User: This site puts hydrophobic side chains, backbone polar groups and charged residues side by side, so a binder must cover greasy surface without stranding hydrogen-bonding groups. The target is a CEPU-1-like protein from the coral Acropora digitifera, possibly just one domain of it, and the binder is a nanobody.

Target sequence: MPNITWTRLSDNSVVIMPLTDIRRQDAGKYRCTADNGIVSPANKDVWIVVQYPVEAIGFGENATVPQGGNKRFSCPVVGNPKPNISWYRGSEVSETQIFSGEKLEARESGCYTCVASNSVGKSVCITQCLEKSLPEH

Starting nanobody: QVQLQESGGGLVQAGGSLRLSCAASGYTGTPYVMGWYRQAPGKEREFVAAISYYGYTLYADSVKGRFTISRDNAKNTVYLQMNSLKPEDTAVYYCAANKNSSPNSPYWGQGTQVTVSS

A model of the two together, with the target as the first chain:
């Protein structure tokens, strides 16, 4: 009867399968090795994927720039699958998206809302506002 | 009333290290996101690092590999280990924690001064 060993390939540690209480850090590649000591060991690899809903991991930042300046806003979120990010003008999600992507170049004073979503859970909305300062003297 | 109390700031030579702490009080639970911002004289407050309740971290590019954020959820406390400090890290460092589940209107601490001399 072959010896069966499971190895977490990220750190080469031996693990006991099945995993219980799976957490995000348990994601990765695992190798099952069957070795009877007579022939070359047989290997099979398994990927563990841990999905989770979008979470905010930072705060909305407000910015002040001089007249003629711009601000590049990011949407500080994580999630698996990777979140889709949509941008809207104002403090609420409107019917019209103004941009899709991780960073928005904001050119006008006012608020901009990113909406981050994936298939796992609720969307996250983060509002960030730009103020253009008046010129000094 | 929620209060954030920073500590650990000070004067340090370039290449040195500091550890900032921020304890949150007055919460009925644990903040979802805690983090650090900084503001140098004449500049906007800028993001430094944040950590979620589940331990996911986000860093500004300027501090990646030098700063490490961590938290103790039982104490509602966030830490910032700052290594390999540079003069451009000189700023007032502010602790932030979210209100309820919304990241849009955080509570802010009073700030702690970090000065890195060359």
């Amino acid at each position: 009867m072959p010896n069966i060993t499971w190895t977490r390939l990220s750190d080469n540690s031996v693990v006991i399968m099945p995993l219980t209480d799976i957490r995000r850090q348990d994601a990765g590649k695992y190798r099952c090795t069957a070795d009877n000591g007579i022939v070359s060991p047989a290997n099979k690899d398994v990927w563990i994927v841990v999905q989770y809903p979008v979470e905010a991991i930072g705060f909305g930042e407000n910015a002040t720039v001089p007249q003629g300046g711009n601000k590049r806003f990011s949407c500080p979120v994580v999630g698996n699958p990777k979140p889709n990010i949509s941008w809207y003008r104002g403090s609420e999600v409107s019917e019209t998206q103004i941009f899709s992507g991780e960073k928005l170049e904001a050119r006008e004073s006012g608020c901009y809302t990113c909406v981050a979503s994936n298939s796992v859970g609720k969307s996250v909305c983060i509002t960030q506002c730009l103020e253009k300062s008046l010129p000094e003297h | 009333q929620v209060q954030l109390q920073e500590s650990g700031g000070g004067l340090v030579q370039a290449g040195g290290s500091l550890r900032l702490s921020c304890a949150a009080s007055g919460y009925t639970g644990t903040p979802y996101v805690m983090g650090w911002y900084r503001q140098a004289p004449g500049k906007e407050r800028e993001f430094v690092a944040a950590i979620s309740y589940y331990g996911y971290t986000l860093y500004a590019d300027s501090v990646k590999g030098r700063f490490t954020i961590s938290r103790d959820n039982a104490k509602n406390t966030v830490y910032l280990q700052m290594n390999s400090l540079k003069p451009e890290d000189t700023a007032v460092y502010y602790c932030a924690a979210n209100k309820n589940s919304s990241p849009n209107s955080p509570y802010w601490g009073q700030g702690t001064q970090v000065t890195v001399s060359s």

How do they meet?

Expert: All structures and outcomes here are computed predictions, with no laboratory measurement behind them. Numbering is sequential along each chain, not by an antibody scheme.

The binder's Val33, Tyr37, Ala96, Pro103 and Pro106 gather around target Phe59. Its CDR2 loop touches target Arg24, Ile57, Pro76 and Val78, while CDR3 reaches the target strand from Cys125 to Thr127. Each trial alters the best design so far, the baseline.

User: Is P103G a favourable substitution for binding?

Expert: No, it is predicted to be unfavourable. In CDR3, Pro103 packs against target Ala56, Phe59 and Ile126, and its backbone hydrogen-bonds to that of target Gly60. With glycine, no reliable pose emerges, perhaps because both the ring's packing and its rigidity are gone.

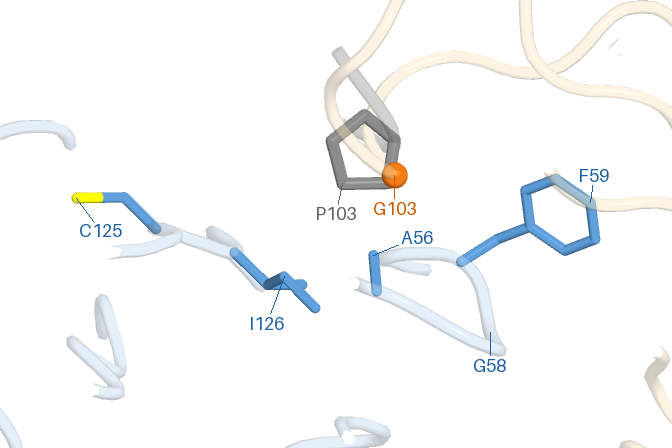
P103G near target Ala56, Phe59 and Ile126, with the old side chain gray, the new one orange and target residues blue. Here and below, any dashes link polar atoms that lie close in one sampled model; the discussion ignores those that don't recur across predictions.

User: Should L58N be avoided?

Expert: No, it greatly boosts predicted binding and becomes the baseline. Leu58 in CDR2 rests on target Ile57 and Pro76. Asparagine gives up Pro76 but still touches Ile57 and hydrogen-bonds to its backbone. Satisfying that polar group probably explains the gain, even though binder Pro103 loses its bond to target Gly60.

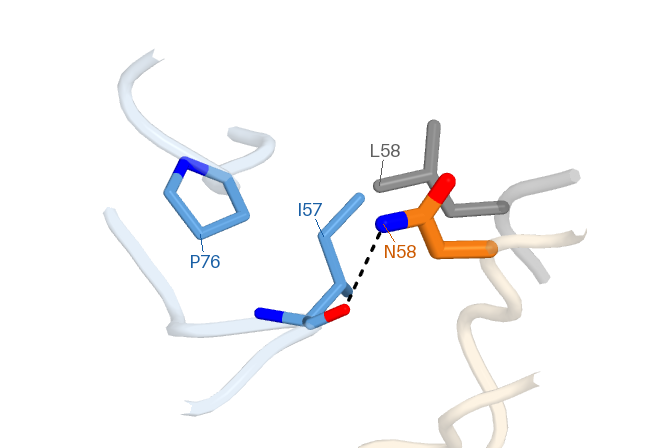
L58N beside target Ile57 and Pro76.

User: Would S52V, Y56R and N58M together mature affinity?

Expert: No, predicted affinity erodes sharply, with no dependable pose. In the baseline's CDR2, Ser52 grazes target residues 55 to 57, and Tyr56 lies against target Arg24, Tyr52 and Val78. Arginine could repel target Arg24, and methionine cannot reproduce binder Asn58's hydrogen bond, but their effects cannot be separated.

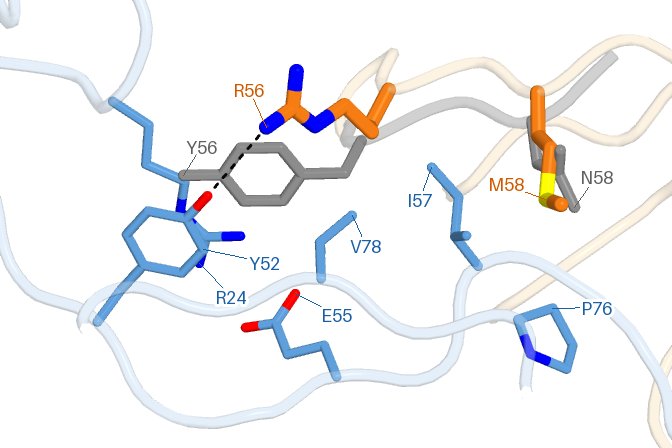
Y56R and N58M with target Arg24, Tyr52, Ile57 and Val78.

User: Does N104E make the binder less effective?

Expert: Yes, much less in the prediction, and its placement becomes uncertain. Asn104 in CDR3 contacts target Ile126 and Thr127, hydrogen-bonding to the latter's backbone. Glutamate is longer, charged and unable to donate a side-chain hydrogen bond, which may suit this strand poorly.

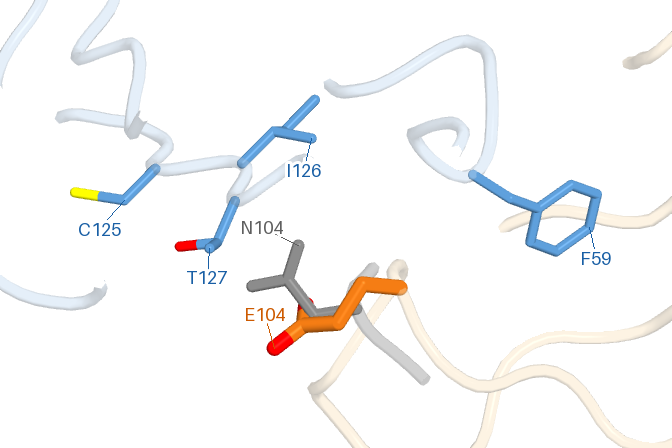
N104E beside target Ile126 and Thr127.

User: Is G35E favourable?

Expert: No, it is predicted to be strongly unfavourable, with no trustworthy pose. Gly35 in CDR1 only brushes target Phe59. Glutamate probably pushes bulk and charge into the space around that ring.

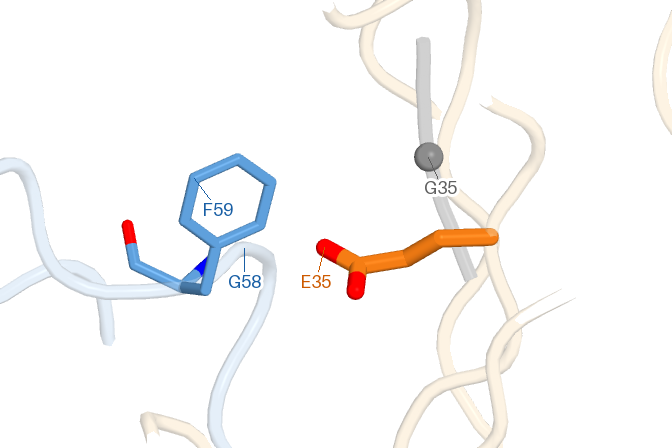
G35E near target Gly58 and Phe59.

User: Should N104Q be avoided?

Expert: Yes, predicted binding drops, though less than with glutamate. Binder Gln104 still touches target Thr127 but loses the hydrogen bond to its backbone and the contact with target Ile126. The amide is retained, so asparagine's shorter reach seems to matter.

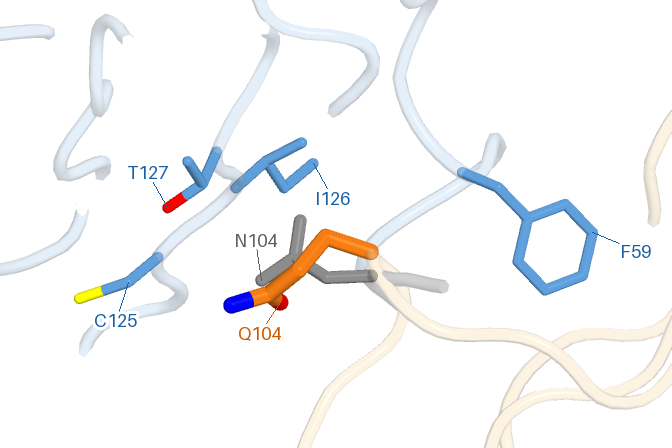
N104Q beside target Ile126 and Thr127.

User: Would N98I count as affinity-maturing?

Expert: No, computed affinity falls steeply and the pose is unresolved. Asn98 in CDR3 makes only glancing contact with target Phe59, which does not explain such a loss. Branched isoleucine might disturb the loop's shape.

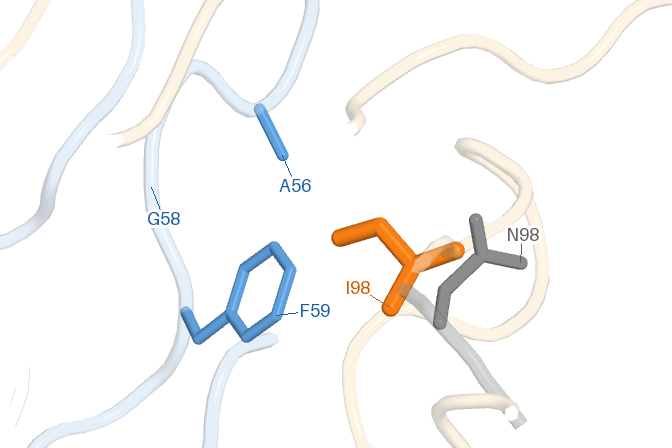
N98I near target Ala56, Gly58 and Phe59.

User: Do S52A, Y54A and N98K leave the binder less effective?

Expert: Yes, far less by prediction, with no convincing pose. The substitutions remove binder Ser52's hydroxyl, strip away binder Tyr54's packing on target Arg24 and Glu55, and introduce a charge near target Phe59. Any of these could contribute.

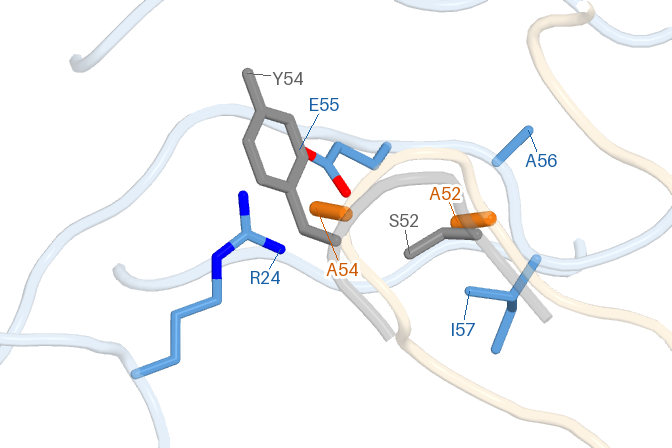
S52A and Y54A with target Arg24, Glu55, Ala56 and Ile57.

User: Is the combination of A50I, Y56W and P103M favourable?

Expert: No, it is predicted to be very unfavourable, and no firm pose is found. Ala50 in CDR2 lightly touches target Ile57 and Gly58, while binder Tyr56 and Pro103 already rest against the target. All three replacements are larger, so crowding is plausible, as is the cost of losing proline's rigidity.

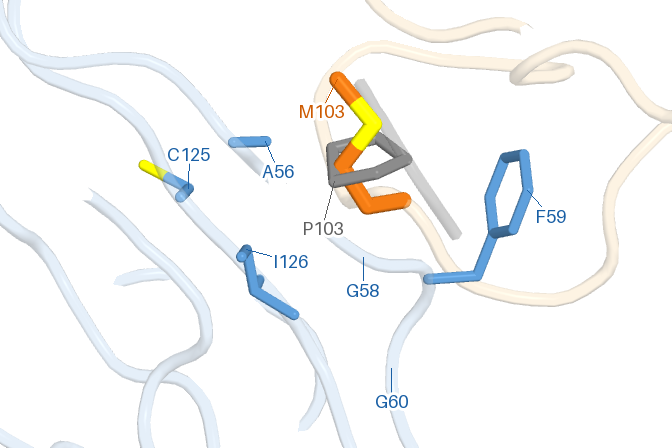
P103M with target Ala56, Phe59 and Ile126.

User: Should A96G be avoided?

Expert: Not necessarily; it is predicted to be about neutral, and the baseline stays. Ala96 in CDR3 packs against target Phe59, whereas glycine hardly reaches it. The binder's framework Tyr37 gains a hydrogen bond to that residue's backbone, possibly compensating.

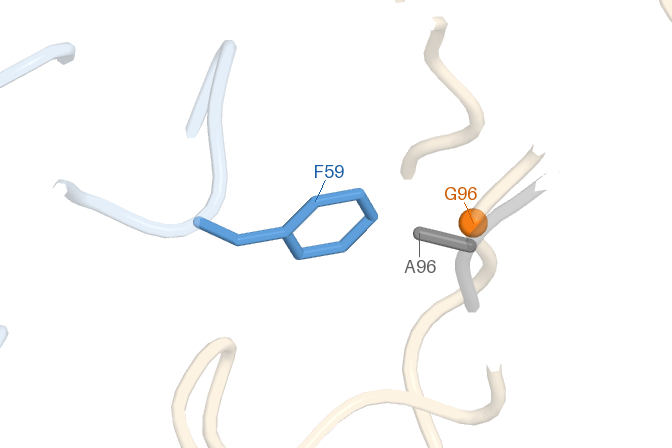
A96G beside target Phe59.

User: Would P103T mature affinity?

Expert: No, modelled affinity erodes badly. Binder Thr103 keeps no consistent target contact, where proline touches target Ala56, Phe59 and Ile126. A new hydrogen bond from binder Tyr37 to target Glu61 does not make up for it. As with glycine, the ring appears hard to replace.

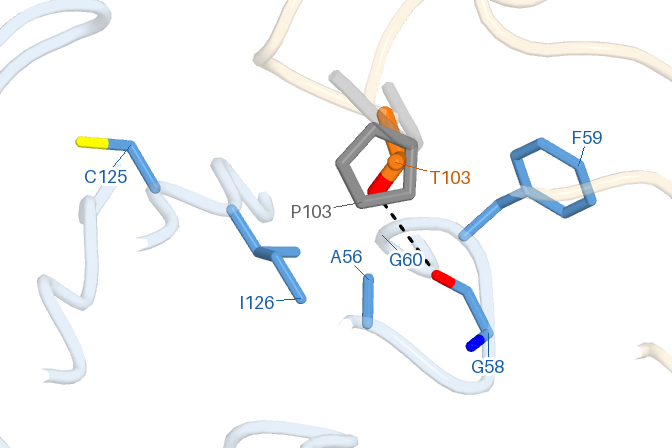
P103T with target Ala56, Phe59 and Ile126.

User: Does S102N render the binder less effective?

Expert: No, it is predicted to be more effective and joins L58N in the baseline. Ser102 in CDR3 has no lasting target contact. Asparagine reaches target Ile126 and hydrogen-bonds to target Thr127, including its backbone. Binder Asn104 loses its own hold on Ile126 and that backbone, so position 102 seems partly to take over. Binder Tyr32 also gains a contact with target Ala56 as binder Pro103 loses one.

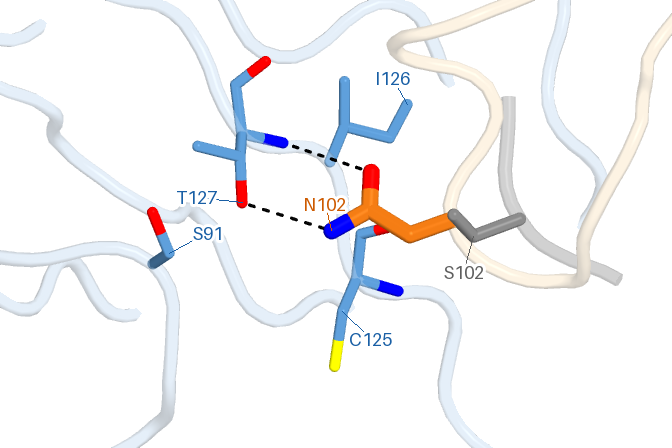
S102N beside target Cys125, Ile126 and Thr127.

User: Are P31F, Y56S and N100D favourable together?

Expert: Yes, the prediction is favourable, and all three enter the baseline. Binder positions 31 and 100 make no steady target contact before or after. At binder position 56, tyrosine's packing gives way to serine's hydrogen bonds with target Arg24 and Glu55. A small hydroxyl plausibly suits that charged pair, but no trial isolates it.

Elsewhere, binder Asn98 settles against target Phe59, and binder Asn102 leaves target Ile126 and bonds to the backbone of target Cys125. Binder Tyr32 and Val33 lose contact with target Ala56 and Ile57, respectively.

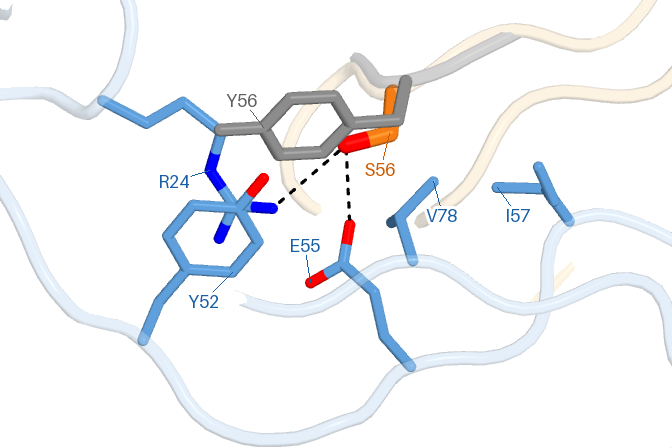
Y56S with target Arg24, Tyr52, Glu55 and Val78.

User: Should the set A50V, N58V and N98Y be avoided?

Expert: Yes, predicted binding drops heavily, leaving no reliable pose. Valine cannot make binder Asn58's hydrogen bond to target Ile57, and the other substitutions add bulk near target Phe59. The blame cannot be assigned to just one.

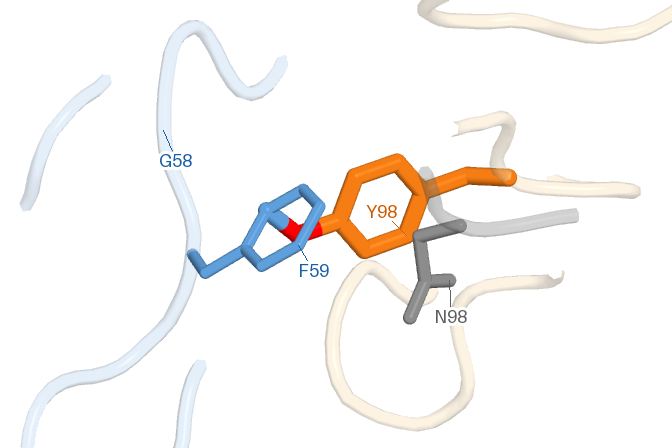
N98Y near target Gly58 and Phe59.

User: Would A50G be affinity-maturing?

Expert: No, it erodes predicted affinity. Binder Ala50 skims target Ile57, Gly58 and Phe59, while glycine skims only Ile57. Binder Asn58 also loses its hydrogen bond, and binder Tyr54 and Pro103 slip off target Glu55 and Gly58, respectively. The methyl group may help seat the surrounding interface.

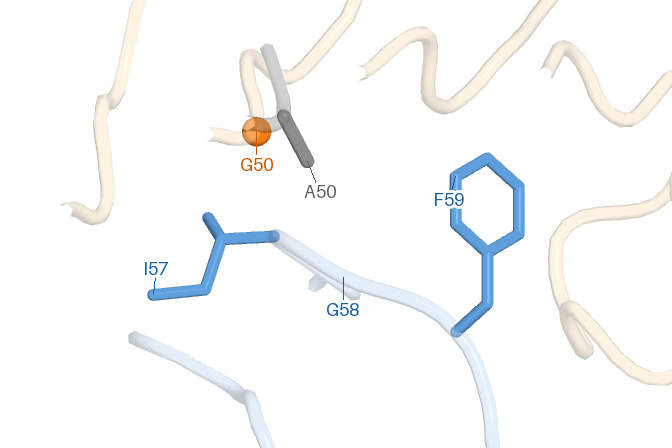
A50G beside target Ile57, Gly58 and Phe59.

User: Do V33W, A50L and Y54E make the binder less effective?

Expert: Yes, far less in the prediction, with no settled pose. Val33 in CDR1 fits against target Ala56, Gly58 and Phe59, a stretch that binder Ala50 also borders. Tryptophan and leucine may overfill this space, while glutamate replaces a ring resting on target Glu55 with a like charge. Their separate effects are unknown.

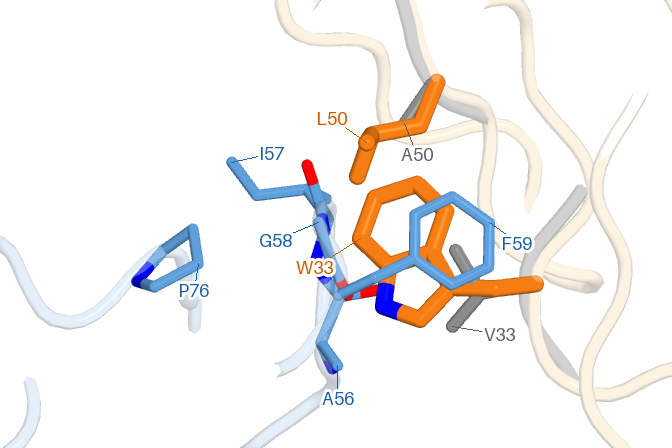
V33W and A50L laid onto the earlier design's pose, with target Ala56, Ile57, Gly58 and Phe59.

User: Is Y54R favourable?

Expert: It is predicted to be neither favourable nor harmful, so the baseline stands. Like tyrosine, binder Arg54 packs against target Glu55. It also touches target Arg24, where repulsion between positive charges may cancel the added contact.

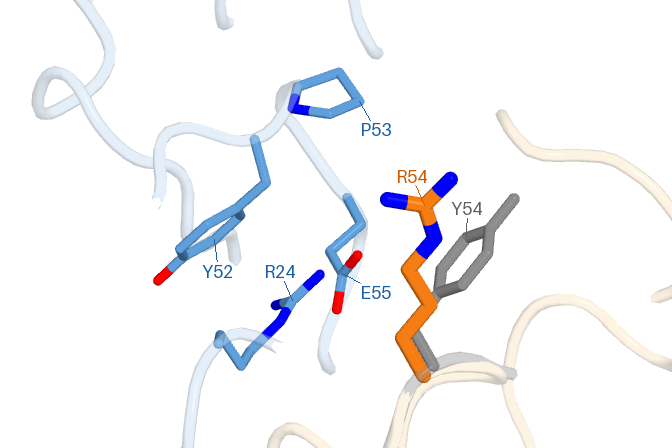
Y54R with target Arg24 and Glu55.

User: Should N58F be avoided?

Expert: Yes, predicted binding falls sharply and no credible pose remains. Phenylalanine is bulkier than binder Asn58 and cannot hydrogen-bond to the backbone of target Ile57. As with the original leucine, a hydrophobic side chain appears to serve less well here than the amide.

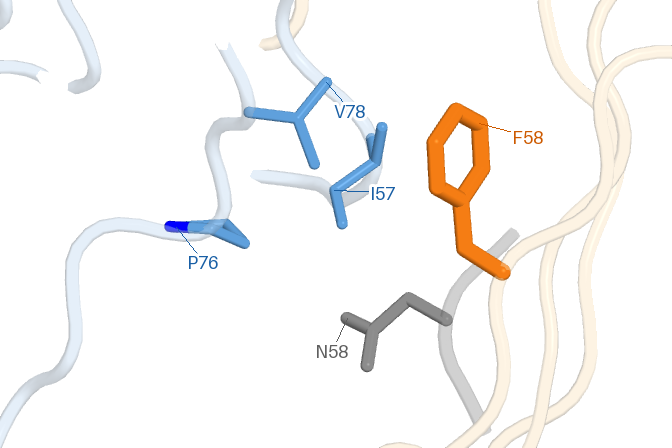
N58F with target Ile57, Pro76 and Val78.

User: Which design is best overall?

Expert: The one carrying P31F, Y56S, L58N, N100D and S102N. Its predicted binding is far better than the starting nanobody's, and its interface is modelled with confidence.

Final sequence: QVQLQESGGGLVQAGGSLRLSCAASGYTGTFYVMGWYRQAPGKEREFVAAISYYGSTNYADSVKGRFTISRDNAKNTVYLQMNSLKPEDTAVYYCAANKDSNPNSPYWGQGTQVTVSS

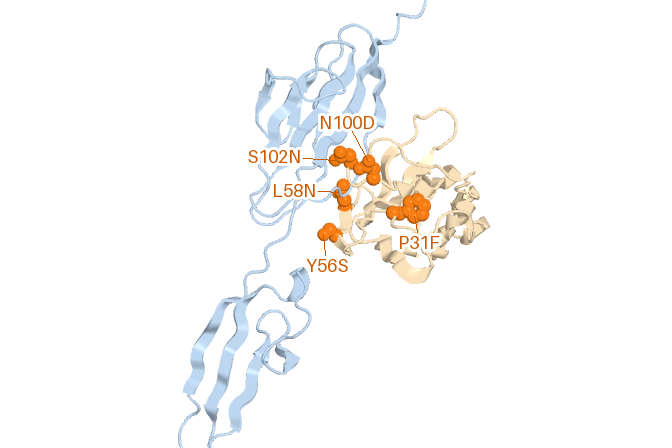
The final complex, with the target pale blue, the binder pale orange and side chains that differ from the start as orange spheres.

User: What does this target want from a binder?

Expert: The predictions favour a close-fitting cradle for target Phe59, formed by binder Val33, Tyr37, Ala96, Asn98, Pro103 and Pro106. Proline is preferred at binder position 103, with glycine at 35 and alanine at 50 nearby.

Around that core, they favour short amides facing the target's backbone. In the final model, binder Asn58 bonds to target Ile57, binder Asn102 to target Cys125, and binder Asn104 to target Cys125 and Thr127. At the charged edge, binder Ser52 bonds to target Glu55 and binder Ser56 to both Glu55 and Arg24, although neither serine is tested alone. The binder tolerates arginine at 54 and glycine at 96.

The predictions disfavour hydrophobic residues at binder position 58, longer side chains at 104, replacing Pro103, removing Ala50's methyl group, and adding bulk or charge beside target Phe59.